The target was a PAS domain-containing protein from an unclassified member of the Elusimicrobiota, and the sequence used may represent one domain of it.

Target: MIKNIQEYYRCILDNLTGGLVSVDLNGKVVYLNPMAGKILRLEADTCCTEMQYEKAFEAFPALKDVIRETIETGKCVRRAEISIMHANTPLVIGYSTMLVKNHEGTELGVTVIFQDISFVNKK

Starting 91-residue minibinder: GEVIKETEKDKNGNEELFITIKDPKGYKPYRMFFRKTEKGIPGSLRIEGEQDPEYRRKVLRAFEKIAKDEKVFEKVMEMSEEELKKFLENQ

The two are predicted to dock like this:
Amino acid sequence: MIKNIQEYYRCILDNLTGGLVSVDLNGKVVYLNPMAGKILRLEADTCCTEMQYEKAFEAFPALKDVIRETIETGKCVRRAEISIMHANTPLVIGYSTMLVKNHEGTELGVTVIFQDISFVNKK
Amino acid sequence: GEVIKETEKDKNGNEELFITIKDPKGYKPYRMFFRKTEKGIPGSLRIEGEQDPEYRRKVLRAFEKIAKDEKVFEKVMEMSEEELKKFLENQ
Repeated sequence: MIKNIQEYYRCILDNLTGGLVSVDLNGKVVYLNPMAGKILRLEADTCCTEMQYEKAFEAFPALKDVIRETIETGKCVRRAEISIMHANTPLVIGYSTMLVKNHEGTELGVTVIFQDISFVNKK
Repeated sequence: GEVIKETEKDKNGNEELFITIKDPKGYKPYRMFFRKTEKGIPGSLRIEGEQDPEYRRKVLRAFEKIAKDEKVFEKVMEMSEEELKKFLENQ
């Protein structure tokens, strides 16, 4: 039986089939799920929690820019794409951004959700 | 669409190329970034929102060509914004 609802929520996030990255308003990574690590090909034992997002994603400048712009402007996007060429390997991710707010409406951070869509070609 | 090209170098001397391309239908611009390193040309192309499908394909082809071929990257680095606009239109 579930004895800790907070742990259950983390398990839901850990089992998502898409990538999820959340940072607080100071740019510190709060959470990165396993699928995000797989999509971005991070080292298996890399823990990005508590790092500044600029360091955590230094290999992915477009993702850094997305996070920075969302923190700075408070404006979110949906159904956006980043095509990446990394180590001669193409990667296309579809992403959306959202603000994280508490029940009082106070902004706590920014979340980026994304999926590997490398096999999809928009016409 | 209209093109803005900016070049920089990072702290290690790697050439960096930034290209902002206006969509011909007036949607949000395409944003390209490339960094020429000793091991290749890592880069990214950001697309946000709706795009003209035919022009989008040309932009994607250009992105791939620049990222895969150092000779193409060097030519683009030397192009004026007007030349780059024509390069993109001819993809």

The site combined a target strand running from A80 to H86 with nearby Y95 and a helical surface bearing P61, A62 and E69. The binder's fourth strand paired with the target strand through backbone hydrogen bonds to E81, S83 and M85, while its first helix lay over the side chains. All structures and binding effects here were computed, and would need experiments to confirm them.

Each round was built on the baseline, the best design up to that point. Substituted positions belong to the binder, and their contact partners to the target.

## Round 1

The substitutions were R to L at position 31, I to M at 41, E to D at 48 and L to T at 60. R31 had formed a salt bridge with target E69, while E48 lay against A80 and hydrogen-bonded to Y95, close to the like-charged E69. I41 and L60 had only grazed M85 and S83, respectively.

The variant ranked lower and could not be placed reliably. Leucine cannot form a salt bridge and aspartate has less reach than glutamate, so either could have contributed.

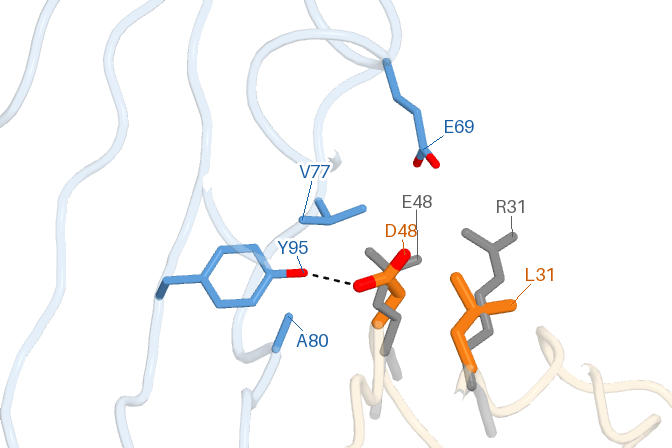
E48D and R31L near target E69, A80 and Y95, with old side chains gray, new ones orange and target residues blue. These views use one predicted model apiece and draw its polar contacts as dashes; the text follows the consensus of the predictions, so the two can differ.

## Round 2

Four consecutive residues changed: L to E at position 45, R to Y at 46, I to N at 47 and E to M at 48. L45 and I47 had paired with the backbone of target S83 and E81. R46 had contacted A62 and formed a salt bridge with E69, and E48 had bonded to Y95.

Predicted binding was greatly reduced, and no dependable pose emerged. Losing the arginine's charge and the glutamate's hydrogen bond together was a plausible cause.

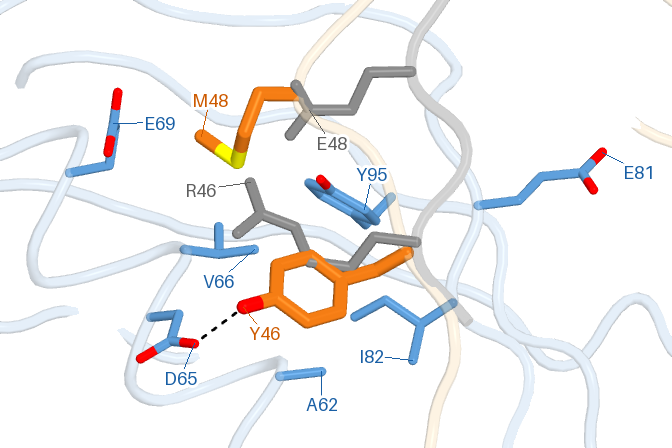
R46Y and E48M with target A62, E69 and Y95.

## Round 3

R to I at position 46 was paired with F to L at 63. The arginine had reached target A62 and E69, and the phenylalanine had covered S83 and I84 from the first helix.

This pair ranked much worse, leaving the binding mode uncertain. Isoleucine offers an acidic patch no countercharge and leucine covers less surface than an aromatic ring, though their effects could not be separated.

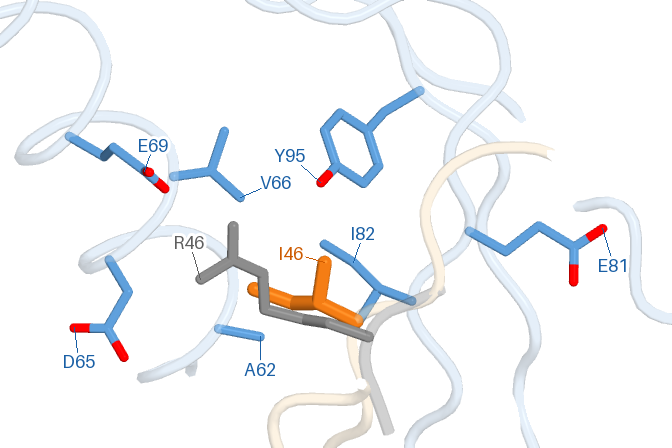
R46I among target A62, D65, V66 and E69.

## Round 4

The fourth strand received I to T at position 41, P to I at 42, G to I at 43 and L to H at 45. I41 and P42 had brushed target M85, while G43 and L45 had made backbone bonds to M85 and S83.

The set was predicted to be strongly deleterious, with no trustworthy complex. A branched side chain in place of glycine may have crowded the strand pairing.

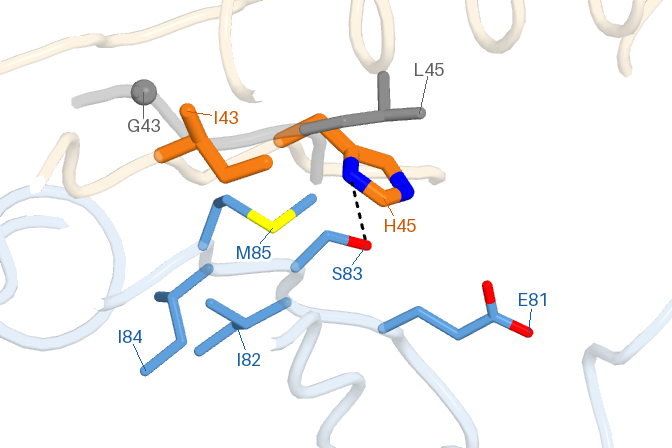
L45H and G43I beside target S83, I84 and M85.

## Round 5

This round combined P to D at position 42 with L to E at 60. Both old residues had been marginal contacts, P42 with target M85 and L60 with S83.

Predicted binding was greatly improved, and the variant became the baseline. D42 rested against target H86 and hydrogen-bonded both to it and to the backbone of A87, whereas E60 made no persistent contact. A short carboxylate suits a histidine and a backbone amide, so D42 probably anchored this end of the strand, although it was not tested alone.

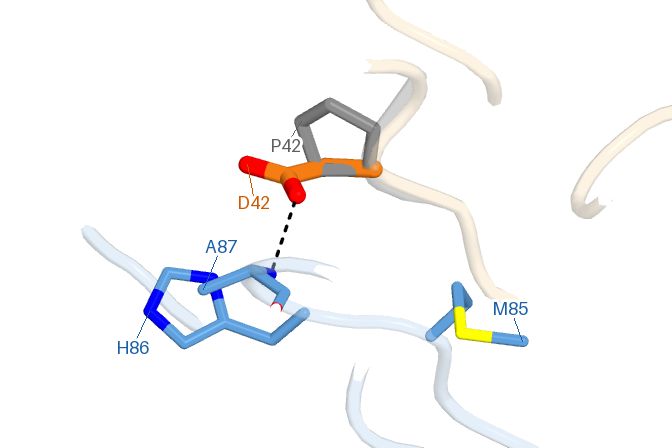
P42D with target M85, H86 and A87.

## Round 6

The substitutions were E to R at position 8, F to L at 33, L to N at 45 and E to L at 64. F33 had leaned on target P61 and L45 had paired with the S83 backbone. Neither glutamate had a lasting target contact.

The design ranked higher, and all four changes entered the baseline. L33 and N45 preserved the old contacts, L64 grazed M85, and R8 stayed off the target. Binder I47 gained contact with E81, as did binder F63 with I84. The interface may have seated more snugly, but no single substitution could be credited.

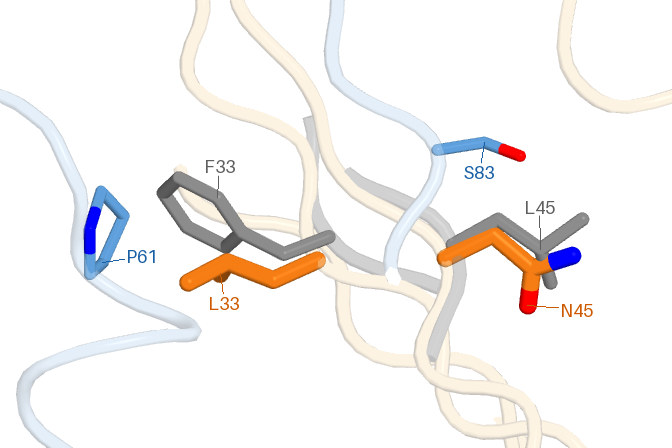
L45N and F33L with target S83 and P61.

## Round 7

N to I at position 45 and I to N at 47 exchanged two strand residues. They had bonded to the backbone of target S83 and E81, respectively, with I47 also lying against E81.

The exchange ranked far lower. Both backbone bonds survived, and I45 and binder S44 gained contacts with S83 and I84. However, N47 lost the packing against E81, and binder F63 left S83 and I84. Strand pairing alone was apparently insufficient without the surrounding side-chain fit.

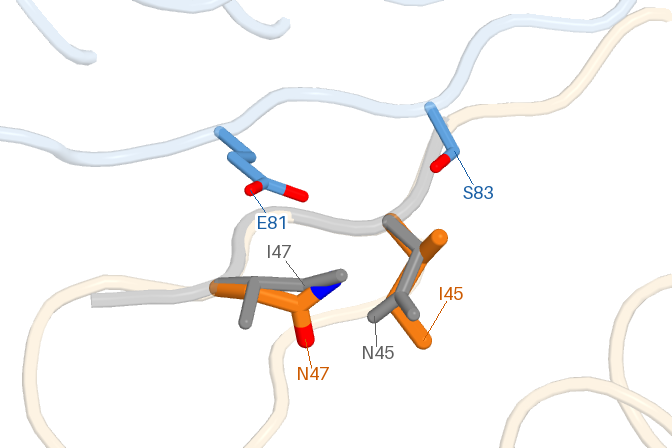
N45I and I47N opposite target S83 and E81.

## Round 8

G to L at position 43 came with R to F at 56. G43 had paired with the backbone of target M85, and R56 had formed a salt bridge with E81.

Predicted binding was sharply reduced, and the model could not settle on a pose. Crowding at 43 and the lost charge at 56 were both reasonable explanations.

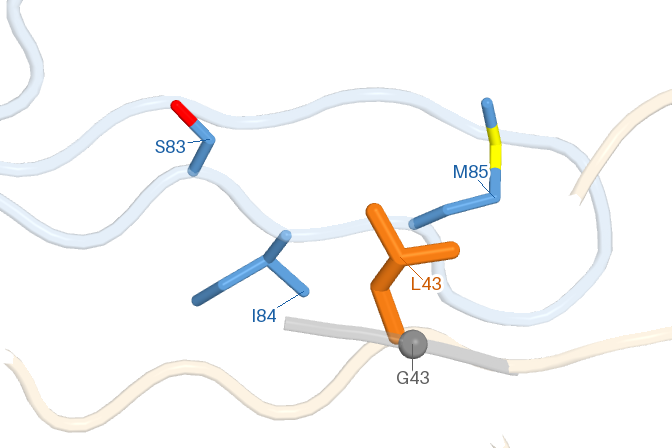
G43L laid onto the earlier design's pose, beside target S83, I84 and M85.

## Round 9

The changes were I to L at position 47 and E to S at 48. I47 had paired with and packed against target E81. In the current baseline, E48 lay across V77 and A80 and bonded to Y95.

The variant ranked much worse. L47 kept both interactions with E81, but S48 merely skimmed A80. That pointed to position 48, where serine was probably too short to cover the nonpolar patch and reach the tyrosine hydroxyl.

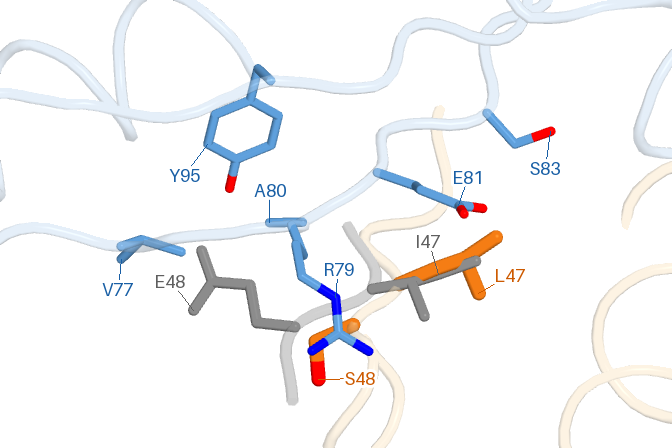
I47L and E48S with target V77, A80, E81 and Y95.

## Round 10

This round made R to K at position 31, I to K at 47, F to A at 63 and L to W at 64. R31 had engaged target E69, I47 had met E81, F63 had covered S83 and I84, and L64 had brushed M85.

Together they were predicted to be highly deleterious, and the complex was poorly defined. Alanine removed a large packing surface, which a tryptophan next door may have been unable to replace.

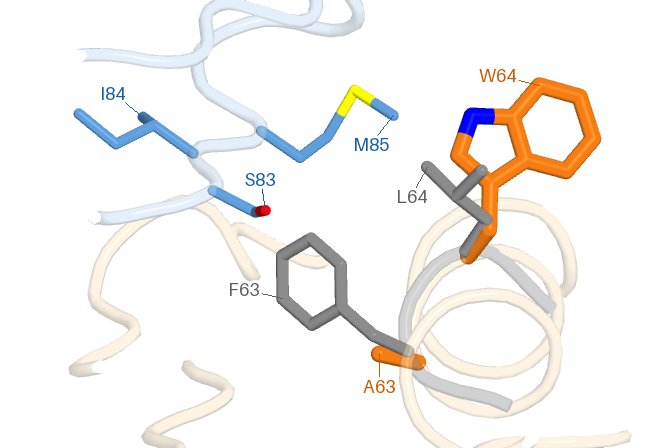
L64W and F63A laid onto the earlier design's pose, near target S83, I84 and M85.

## Round 11

K to R at position 39 accompanied A to Q at 67. The loop residue K39 had only grazed target N88, while A67 had sat against M85.

The pair ranked far lower and yielded no reliable placement. Since the change at 39 was conservative and peripheral, the likelier problem was glutamine's bulk and polarity against the methionine.

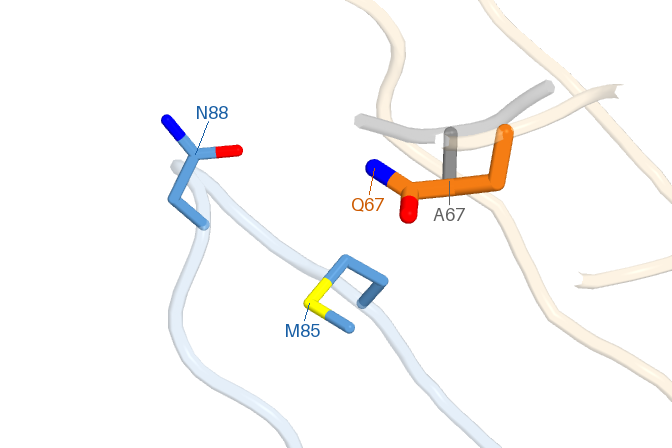
A67Q near target M85 and N88.

## Round 12

The substitutions were K to R at position 39, I to V at 41, R to N at 46 and F to W at 63. K39 and I41 had lightly touched target N88 and M85. R46 had spanned A62 and V66 to reach E69, and F63 had covered S83 and I84.

Predicted binding was greatly reduced. R39 and V41 remained marginal, W63 extended to M85, and N46 contacted I82 and bonded to Y95. Binder S44 gained I84, while binder I47 lost its packing with E81. The new contacts seemingly could not replace arginine's hold on the target helix.

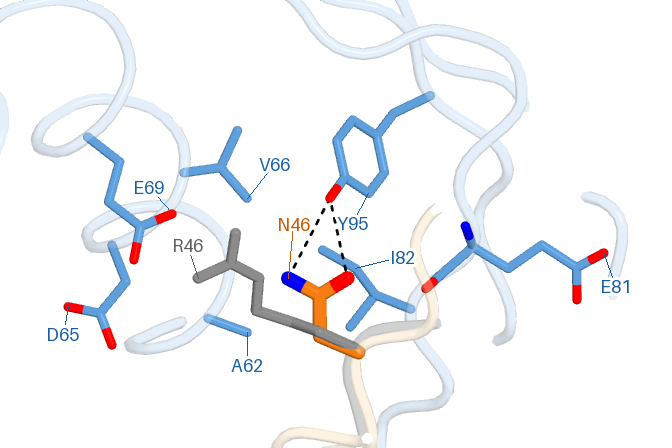
R46N among target A62, V66, E69, I82 and Y95.

## Round 13

Here the changes were T to I at position 20, N to L at 45, Y to F at 55 and E to L at 60. N45 had paired with target S83, which E60 now just brushed. T20 and Y55 had no regular target partners.

This more hydrophobic design ranked much lower. Contacts at all four positions were essentially unchanged, but binder R31 lost its salt bridge to E69. That suggested an indirect shift, which the local contacts did not explain.

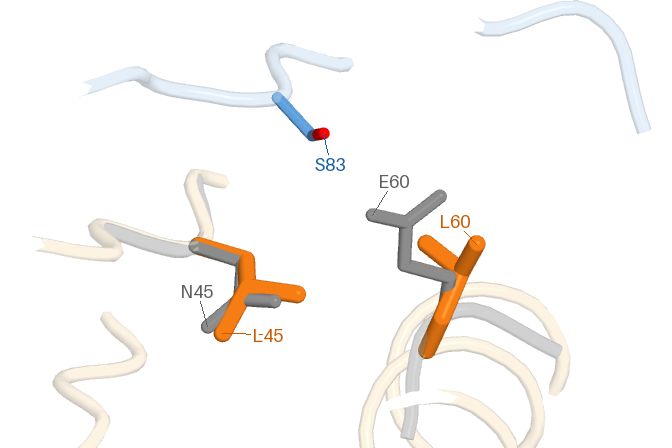
N45L and E60L near target S83.

## Round 14

N to L at position 45 was combined with E to M at 48, R to Y at 56 and L to F at 64. The old residues had supplied, respectively, the backbone bond to target S83, the contacts with V77, A80 and Y95, the E81 salt bridge and a slight touch on M85.

The result ranked worse. L45 added packing against S83, and F64 spread over S83, M85, P90 and V92. M48, however, only grazed E69, and Y56 offered E81 a hydrogen bond without a charge. The extra nonpolar contact apparently fell short of compensating.

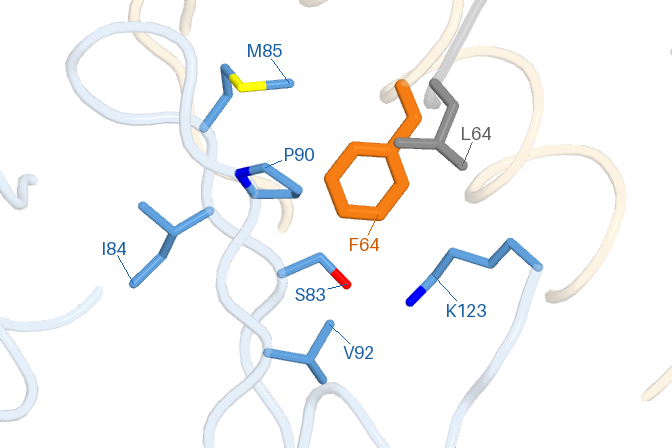
L64F with target S83, M85, P90 and V92.

## Round 15

K to E at position 39 was made alongside R to L at 56. K39 had skimmed target N88, and R56 had been the charged partner of E81.

The substitutions were predicted to be strongly deleterious. E39 stayed peripheral, near A87 and N88, while L56 had no lasting target contact. The missing salt bridge was the simplest explanation, though the charge reversal at 39 could also have hurt against this acidic site.

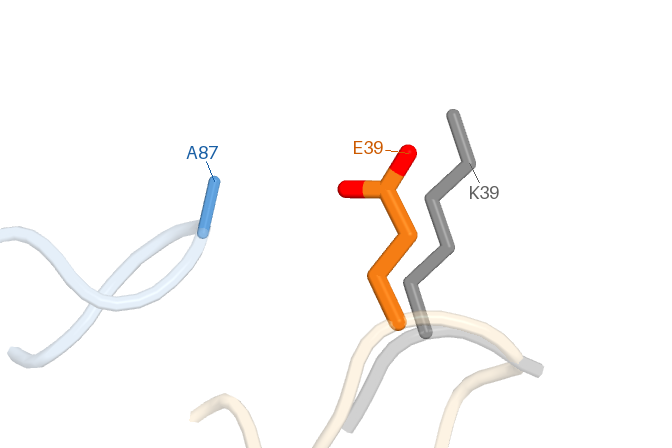
K39E near target A87.

## Round 16

The pair was K to V at position 28 and G to F at 43. K28 had made a glancing contact with target V77, and G43 a backbone bond to M85.

The design ranked far worse, without a credible pose. Because K28 contributed little contact, suspicion fell on the aromatic ring at 43, where the paired strands probably left little room.

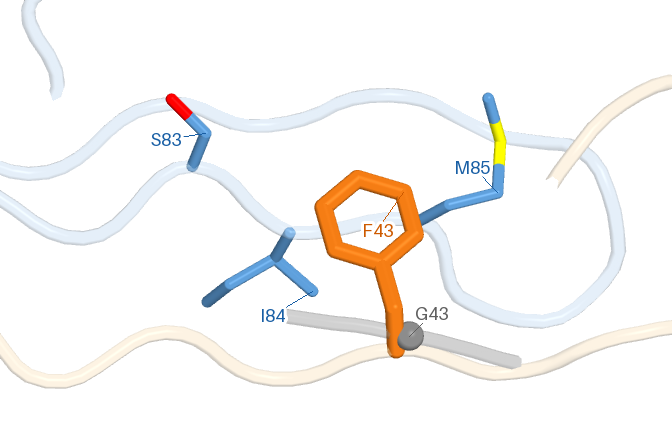
G43F laid onto the earlier design's pose, beside target S83, I84 and M85.

## Round 17

The substitutions were L to F at position 33, D to F at 42, N to L at 45 and E to L at 60. L33 had rested on target P61, D42 had bonded to H86 and A87, and N45 and E60 had adjoined S83.

Predicted binding was much reduced. F33, L45 and L60 kept the old contacts. F42 lay against P61, I84 and H86, and binder F63 gained M85, but the aspartate's hydrogen bonds were gone. Binder R46 also left A62, and R31 lost E69, as in round 13, which shared both leucines. Polar anchoring again seemed to matter more than added packing.

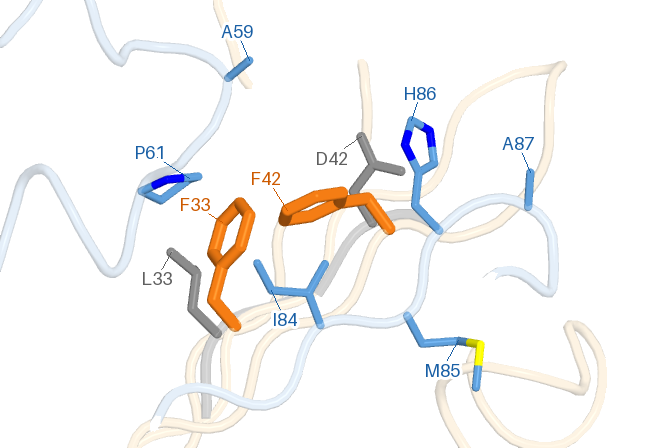
D42F and L33F with target P61, I84, H86 and A87.

## Round 18

This round made K to A at position 28, R to P at 35, R to Y at 46 and I to T at 47. K28 and R35 had brushed target V77 and E58. R46 had engaged A62, V66 and E69, and I47 had met E81.

The variant ranked far lower, and its placement was unresolved. Tyrosine removed the charge at 46, while proline, lacking an amide hydrogen, may have disrupted the binder's third strand.

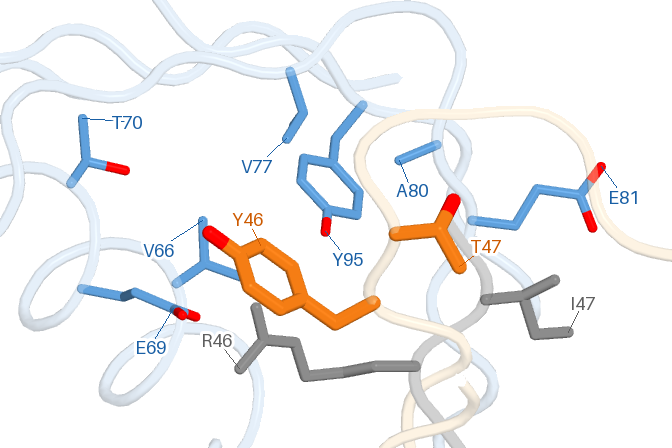
R46Y and I47T near target V66, E69 and E81.

## Round 19

The changes were L to V at position 33, R to H at 35, G to S at 43 and E to D at 48. L33 had contacted target P61, R35 had grazed E58, G43 had paired with M85, and E48 had reached V77, A80 and Y95.

Predicted binding was substantially reduced. V33 and S43 retained their contacts, but H35 and D48 held none. Binder S44 took up contact with A62 as R46 left it, binder D42 lost A87, and binder F63 lost I84. Aspartate's failure to reach suggested that position 48 needed length as well as charge.

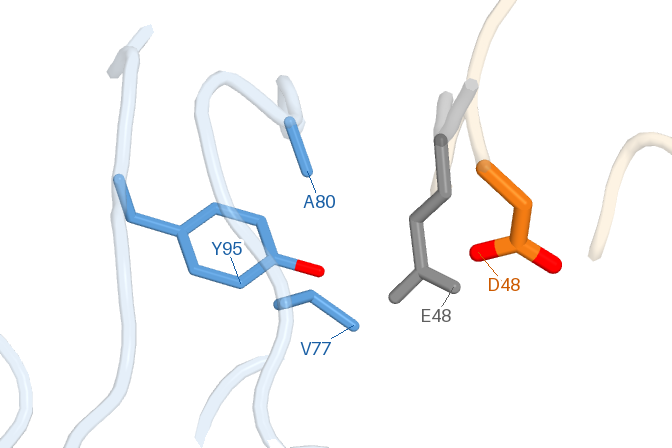
E48D with target V77, A80 and Y95.

## What the predictions favor

The best design came from round 6 and ranked far higher than the start, with a confidently predicted interface. It carried P to D at position 42 and L to E at 60 from round 5, plus E to R at 8, F to L at 33, L to N at 45 and E to L at 64.

Best design: GEVIKETRKDKNGNEELFITIKDPKGYKPYRMLFRKTEKGIDGSNRIEGEQDPEYRRKVERAFLKIAKDEKVFEKVMEMSEEELKKFLENQ

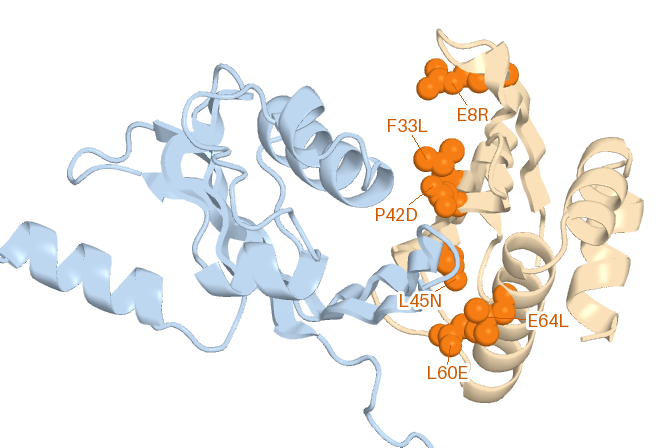
The final complex, with the target pale blue, the binder pale orange and side chains that differ from the start as orange spheres.

The predictions favor a binder strand that pairs with target M85, S83 and E81 through positions 43, 45 and 47, preferably with glycine, asparagine and isoleucine. They favor a polar anchor at each end: aspartate at 42 for target H86 and A87, and glutamate at 48, long enough to cross V77 and A80 and reach Y95. Arginines at 31 and 46 suit target E69, and another at 56 suits E81.

Nonpolar contacts appear to need a close fit, with binder L33 on target P61, binder F63 over S83 and I84, and the small binder A67, along with K68, against M85. Because substitutions always came in groups, each preference remains an inference. The predictions argue against bulk at 43 or 67, shortening the side chain at 48, removing the arginines' charges, and trading polar anchors for more hydrophobic surface.